# Nanobody mutations against the MABP domain of chicken multivesicular body subunit 12A

Target, the MABP domain of multivesicular body subunit 12A from Gallus gallus: AAPLSGVGWAAGPESAPAGWSVITISVEGSAANLGKGFGHKGGYLCVSTAAPGSAGPVVTDVQVLSDRNPQPAGYSRAPEFPEPRSGVSRKKRLYVRLQPRGAAETAVFDIKLSGKSRAVPQYMKIGEIGSFAIWCKKGA

Starting nanobody, numbered sequentially along the chain: QLQLVESGGGLVQAGGSLRLSCTASGSVFFMGWFRQGPGKEREFVAYIMISRGGTYYADSVKGRFTISRDNAKNTLYLQMNSLKSEDTAVYYCAALANIYVPRFVWGKGTRVTVSS

Structure prediction before any mutation:
Amino acid sequence: AAPLSGVGWAAGPESAPAGWSVITISVEGSAANLGKGFGHKGGYLCVSTAAPGSAGPVVTDVQVLSDRNPQPAGYSRAPEFPEPRSGVSRKKRLYVRLQPRGAAETAVFDIKLSGKSRAVPQYMKIGEIGSFAIWCKKGA
Amino acid sequence: QLQLVESGGGLVQAGGSLRLSCTASGSVFFMGWFRQGPGKEREFVAYIMISRGGTYYADSVKGRFTISRDNAKNTLYLQMNSLKSEDTAVYYCAALANIYVPRFVWGKGTRVTVSS
Repeated sequence: AAPLSGVGWAAGPESAPAGWSVITISVEGSAANLGKGFGHKGGYLCVSTAAPGSAGPVVTDVQVLSDRNPQPAGYSRAPEFPEPRSGVSRKKRLYVRLQPRGAAETAVFDIKLSGKSRAVPQYMKIGEIGSFAIWCKKGA
Repeated sequence: QLQLVESGGGLVQAGGSLRLSCTASGSVFFMGWFRQGPGKEREFVAYIMISRGGTYYADSVKGRFTISRDNAKNTLYLQMNSLKSEDTAVYYCAALANIYVPRFVWGKGTRVTVSS
């Protein structure tokens, strides 16, 4: 498997451009609209995958922080599709650390969503947005 | 579109020094160096975060190579000291300009040959 090269937001399943895959359902099979309850706009996570054997960039970490926290050093705010910014979450921010392949010991290979009370085995919980917990699978 | 132009490669004796440069035509999130030696895969050498991220090096070059940037000139440098024959490679500048299209932009490379 190849690591992720990006994590972003899509306003709807059709909003992500070529090269991005939208996460449309949770592990329970529920519609994974993380923007529900934030006004009129929806929000789905989407990911891009590094080409096999590529030098990167690869996602090495993902953080969910309050809008009151400053952007962490070395991270970028997750892109939103379409532009300009849709306001997918007004109280939480998703930050992505992108690095050349080989610069860090681990990278993120997958993201899954669950309801808040459901654990996702072999994934690490990174935070909650709306009614969903967000889980990452890291590896070498 | 973002363009990267490397310079500074050449022939140098083992134990010597060489400084590579890479000028970017536009804004970048980070820049770095990779290299590809004869018959080898391209490998990470060093990179620098343009803001609040620091510098990072492959183990094979730590203590010998120093990466730095001149923000006014939009230019990345690689100071290579104590050069060894195994440092012989084409050195490529890479940059990430746009997280919406998360792929590196690459320079054409500059050849470094370390003779014994």

Everything said here about binding, structures and outcomes alike, was computed rather than measured.

## The binder's CDR3 loop

The first mutant carried Ile99Leu, at a binder residue that lay against target Ser76, Pro79 and Leu98. It was predicted to bind more tightly and became the working design. The leucine kept target Ser76 and Pro79 but let go of Leu98, so the benefit may have come from its shape, which lacks isoleucine's branch next to the backbone.

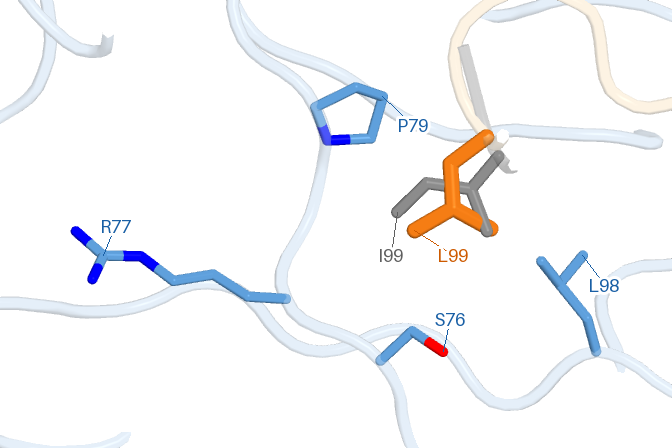
Ile99Leu, with the old side chain in gray, the new one in orange, and target Ser76, Arg77, Pro79 and Leu98 in blue. The close-ups each come from a single predicted structure, whose polar contacts are dashed; the text goes by what most predictions agree on, which may be fewer bonds.

Phe104Tyr added a hydroxyl to a binder ring nestled among target Ala55, Gly56, Pro57 and Pro100. The predicted loss was large. No reliable binding pose emerged, but this mostly nonpolar patch probably offered the hydroxyl nothing in exchange for shedding its water.

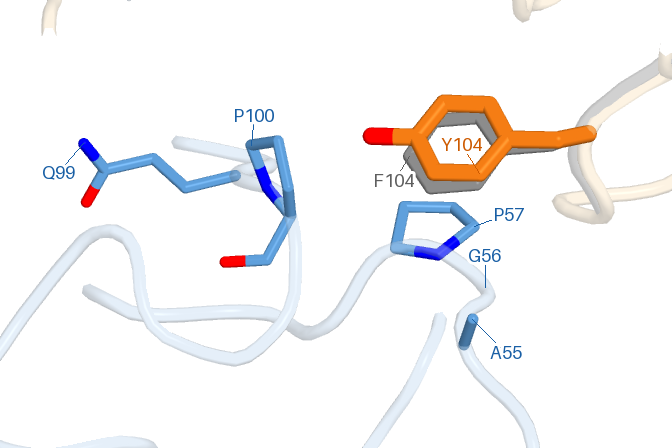
Phe104Tyr with target Ala55, Gly56, Pro57 and Pro100.

Leu99Tyr put an aromatic ring where the binder's leucine touched target Ser76 and Pro79. It was expected to hurt, and leucine stayed. The tyrosine hydrogen-bonded to target Ser76 and reached Leu98, while binder Tyr100 lost target Pro79. Despite its added contacts, the larger ring may have disturbed its neighbor.

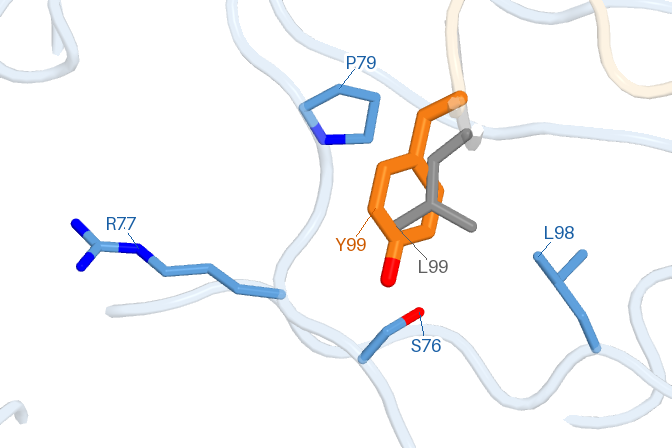
Leu99Tyr beside target Ser76, Pro79 and Leu98.

Tyr100Met replaced a binder residue that lay along target Pro79, Glu80, Phe81 and Glu83 and hydrogen-bonded to the Glu80 backbone. It was predicted to be harmless but was not adopted. Methionine retained only the packing against target Phe81 and a hydrogen bond from its own backbone to target Trp20, suggesting that these were the interactions that mattered.

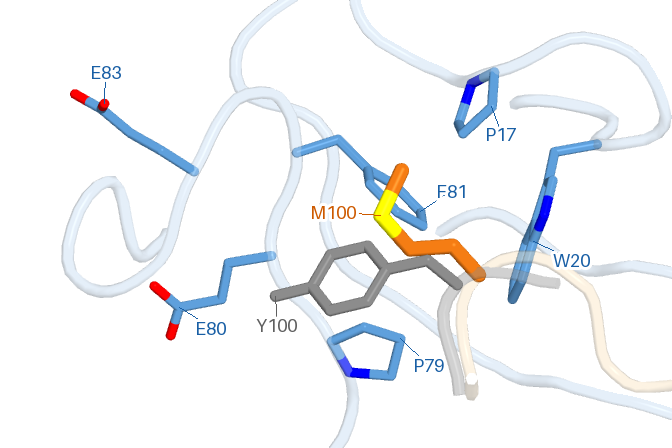
Tyr100Met with target Trp20, Pro79, Glu80, Phe81 and Glu83.

## The target's Gln71 to Glu83 stretch and Trp20

Phe30Glu, Arg52Asp and Tyr100Arg came together. Binder Phe30 had touched target Pro100, binder Arg52 had met target Ala73 and the Gln71 backbone, and binder Tyr100 had covered the patch around target Phe81. This mutant was predicted to bind much more weakly. The new arginine formed a salt bridge with target Glu83, but the pose shifted, both new acidic residues only grazed the target, and binder Leu96 left target Pro57 and Leu98. The combination alone could not show which mutation was responsible.

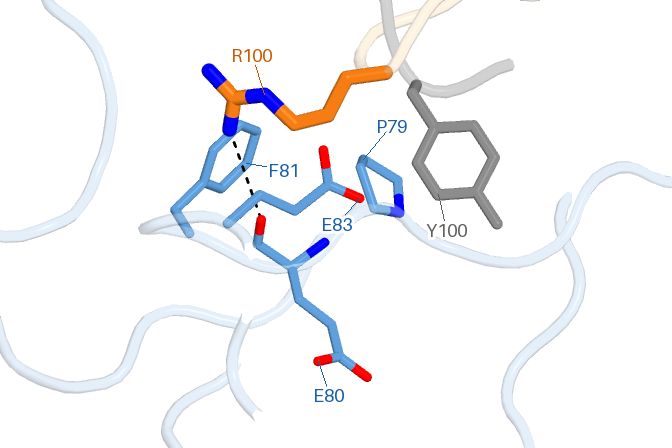
Tyr100Arg near target Glu80, Phe81 and Glu83, with the old binder laid onto the new pose.

Another mutant combined Tyr47Trp, Arg52Tyr and Arg103Val. Binder Tyr47 had hydrogen-bonded to target Gln99 and rested on Pro100, binder Arg52 had reached target Gln71 and Ala73, and binder Arg103 had skimmed target Pro57. Predicted binding was about unchanged, and the working design stood. The tryptophan kept target Pro100, the new tyrosine lay against target Ala73 and Gly74, and the valine remained marginal. The hydrogen bonds to target Gln99 and Gln71 were apparently dispensable or offset by new contacts.

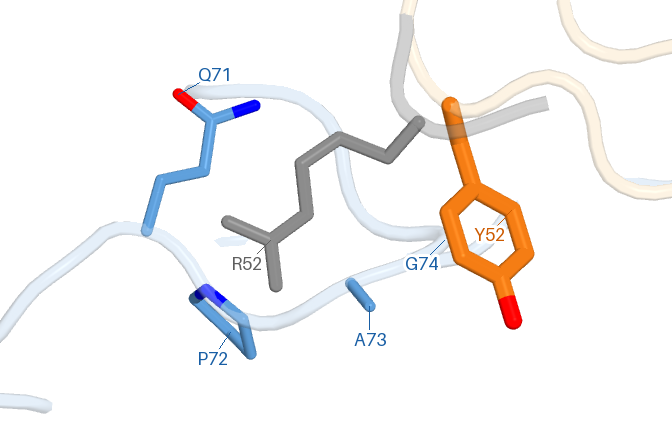
Arg52Tyr beside target Gln71, Pro72, Ala73 and Gly74.

Tyr100Arg was then made alone, taking the binder's ring away from target Phe81 and its neighbors. It was predicted to be very harmful. The complex could not be modelled with confidence. Although target Glu80 and Glu83 might seem to invite a positive charge, the site appeared to prefer an uncharged side chain against Phe81.

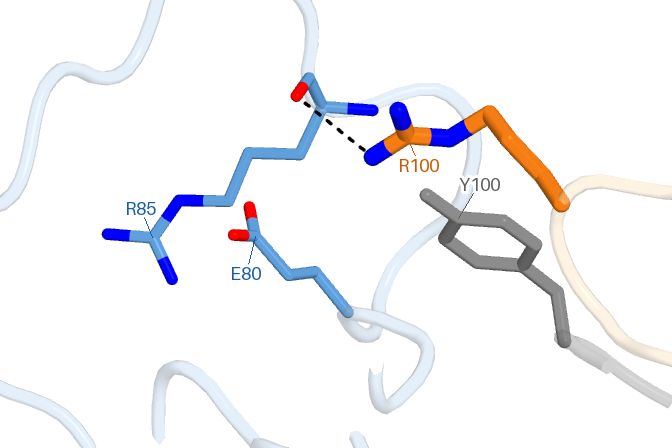
Tyr100Arg with target Glu80 and Arg85, the old binder overlaid on the new pose.

Phe29Ile and Phe30Gly next accompanied Tyr100Arg. Binder Phe29 had brushed target Ser76, while binder Phe30 and Tyr100 had rested on target Pro100 and the Phe81 patch, respectively. The result was a predicted loss. In a shifted pose, the arginine met target Phe81 and Pro84, and binder Phe34 lost target Ala55 and Pro100. The contacts did not explain why the damage was milder than with arginine alone.

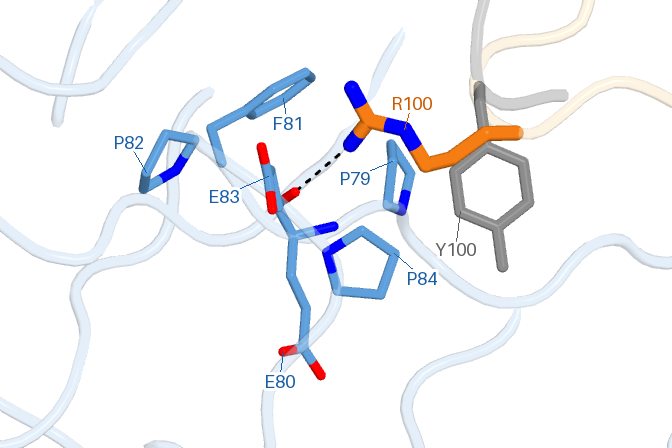
Tyr100Arg along target Pro79 to Pro84, with the old binder laid onto the new pose.

Pro102Glu changed the binder residue that sat against target Ser5 and Trp20. It was expected to hurt badly, and proline was retained. No dependable pose was found. Proline probably both stiffened the loop and gave the target's tryptophan a nonpolar partner, roles for which a flexible, charged glutamate is poorly suited.

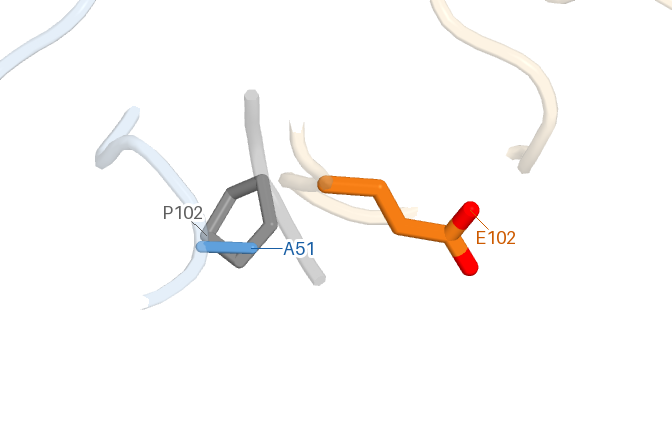
Pro102Glu with target Ala51, the old binder superimposed on the new pose.

## The binder's CDR2 loop and target Gly74

Arg52Asp, on its own, shortened the binder side chain that had touched target Ala73 and hydrogen-bonded to the Gln71 backbone. It brought a slight predicted gain and entered the working design. The aspartate bonded to the backbone of target Gly74 instead, and binder Tyr100 gained a hydrogen bond to target Glu83. A short side chain may have held this target loop at less cost in flexibility.

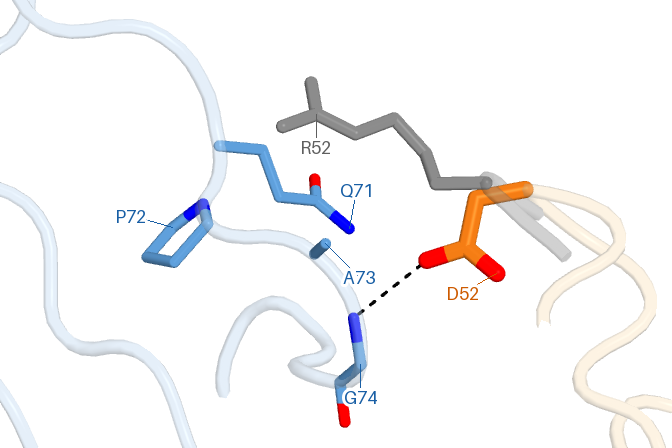
Arg52Asp beside target Gln71, Pro72, Ala73 and Gly74.

Gly54Thr added a side chain at a binder position with no consistent target contact. It was predicted to be neutral and was set aside. The threonine settled against target Gly74, but contacts elsewhere were traded, including the loss of target Pro79 by binder Tyr100, which may have cancelled any benefit.

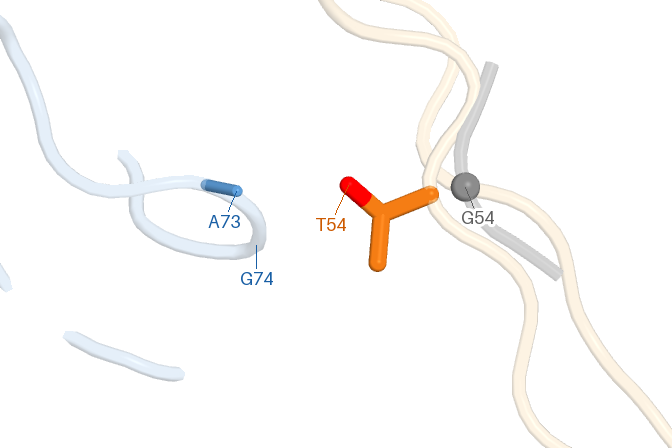
Gly54Thr with target Ala73 and Gly74.

## CDR3 against target Phe81, Pro79 and Pro57

Tyr100His altered a binder residue that now touched target Trp20, Pro79, Phe81 and Glu83. It was expected to make little difference, and tyrosine stayed. Histidine preserved the backbone hydrogen bond to target Trp20 and lay against Phe81 and Glu83. As with methionine, holding target Trp20 and Phe81 seemed to be enough.

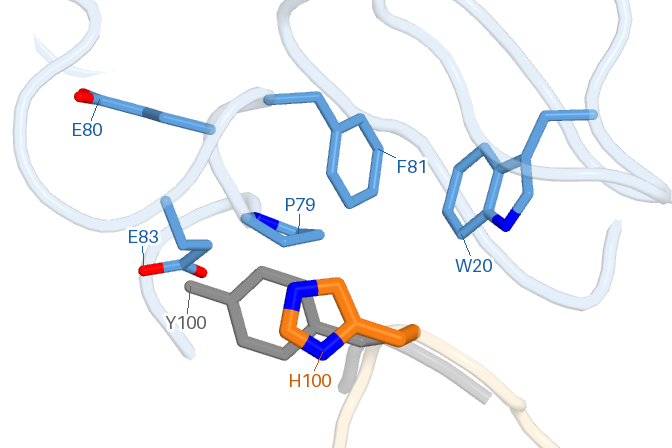
Tyr100His with target Trp20, Pro79, Phe81 and Glu83.

Tyr47Gln, Leu99Asn and Phe104Tyr were introduced together. Binder Tyr47 had contacted target Gln99 and Pro100, binder Leu99 had leaned on target Pro79, and binder Phe104 had filled the patch around target Pro57. A large predicted loss followed. There was no trustworthy pose to inspect, though making several packing residues more polar plausibly weakened hydrophobic contact.

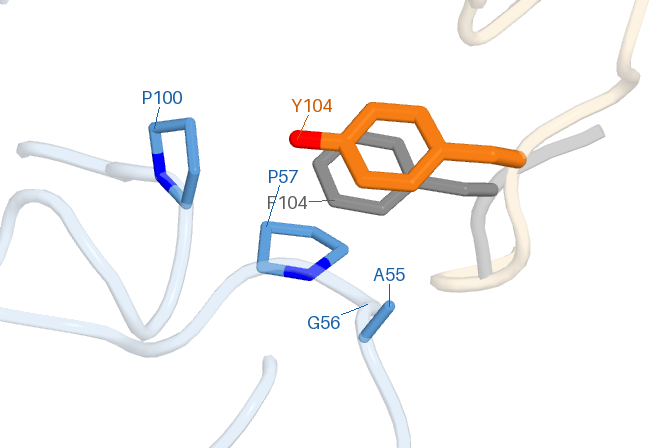
Phe104Tyr among target Ala55, Gly56, Pro57 and Pro100.

Phe104Tyr was repeated alone in the working design that now carried Asp52, where the phenylalanine still met target Ala55, Gly56, Pro57 and Pro100. The mutant was predicted to bind more weakly, though the drop was smaller than before. Tyrosine kept the same partners, while binder Phe29 and Phe30 lost target Ser76 and Pro100, respectively. The ring evidently could fit, which again suggested a cost for placing a hydroxyl there.

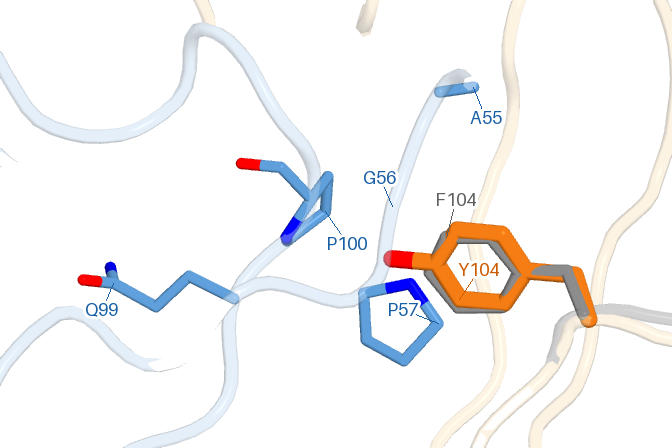
Phe104Tyr beside target Ala55, Gly56, Pro57, Gln99 and Pro100.

Leu99Asn exchanged the binder's leucine on target Pro79 for a polar residue of similar size. It was predicted to be very harmful and was not kept. The asparagine only grazed target Glu83, and binder Tyr100 lost its hydrogen bonds to target Trp20 and Glu83 along with its packing against Phe81. Leucine's nonpolar contact had probably helped seat this part of the loop.

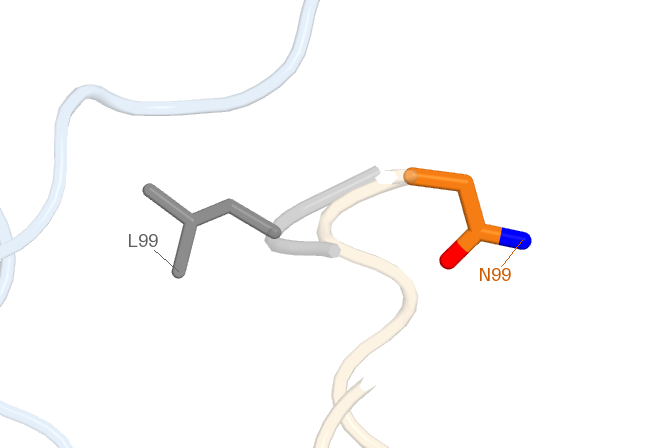
Leu99Asn, with the old binder laid onto the new pose.

## Binder positions around target Gly74 and Pro100

Phe30Gly, Met49Ile and Gly54Thr were combined. Binder Phe30 had touched target Pro100, binder Met49 had touched target Gly74, and binder Gly54 had lacked a steady partner. The set was predicted to be helpful and became the working design. The new glycine made no lasting contact and the isoleucine only skimmed the target, but the threonine lay against target Gly74 and hydrogen-bonded to its backbone. Binder Phe44, Asp52 and Tyr56 gained target Gly102, Ala73 and Gln99, respectively, while binder Tyr47 lost its hydrogen bond to target Gln99. Removing bulk may have let this face settle closer, but no single mutation could be credited, and Gly54Thr alone had been neutral.

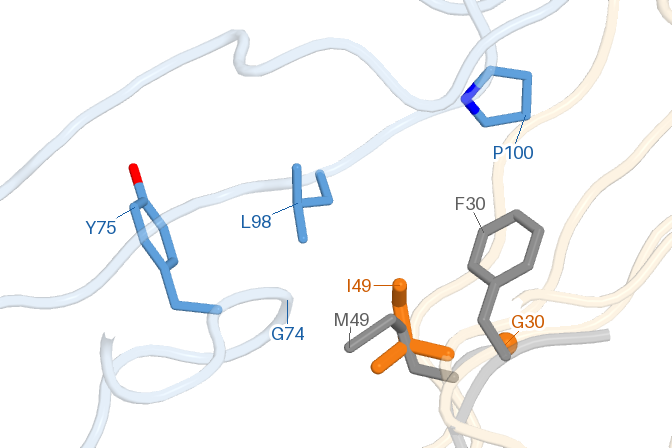
Met49Ile and Phe30Gly with target Gly74, Tyr75, Leu98 and Pro100.

## The whole interface

The best design carried Phe30Gly, Met49Ile, Arg52Asp, Gly54Thr and Ile99Leu. It was predicted to bind far more tightly than the starting nanobody, through a confidently modelled interface.

Its sequence: QLQLVESGGGLVQAGGSLRLSCTASGSVFGMGWFRQGPGKEREFVAYIIISDGTTYYADSVKGRFTISRDNAKNTLYLQMNSLKSEDTAVYYCAALANLYVPRFVWGKGTRVTVSS

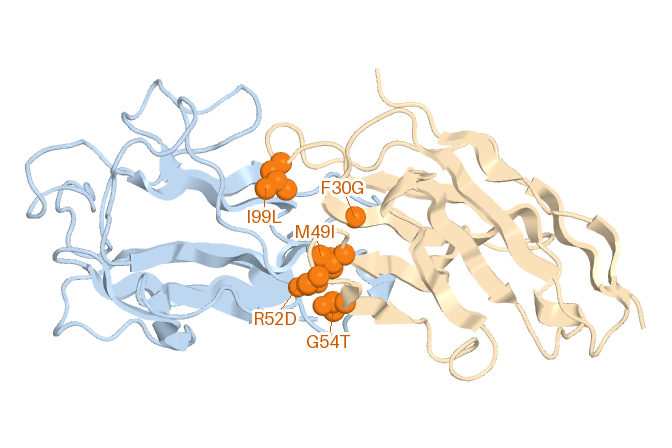
The whole complex, with the target in pale blue, the binder in pale orange and side chains that differ from the start as orange spheres.

The predictions favored a largely nonpolar binder face over target Ala55 to Pro57 and Pro100 to Ala103, supplied by binder Phe34, Phe44, Tyr47, Leu96, Phe104 and Trp106. Of these, only positions 47 and 104 were varied. Tryptophan was tolerated at 47 within a combination, and phenylalanine was consistently preferred to tyrosine at 104.

Elsewhere in CDR3, they favored leucine at binder position 99 against target Pro79, and proline at binder position 102 against target Ser5 and Trp20. Binder position 100 accepted tyrosine, histidine or methionine, each covering target Phe81 while its backbone bonded to target Trp20. At the target's Gly74 backbone, short hydrogen-bonding side chains did best: aspartate at binder position 52, and threonine at 54 when accompanied by binder Gly30 and Ile49.

The binder substitutions that the predictions argued against were asparagine or tyrosine at 99, arginine at 100, glutamate at 102 and tyrosine at 104. They favored keeping the CDR3 contacts uncharged and well fitted, even where an extra hydrogen bond or salt bridge was within reach.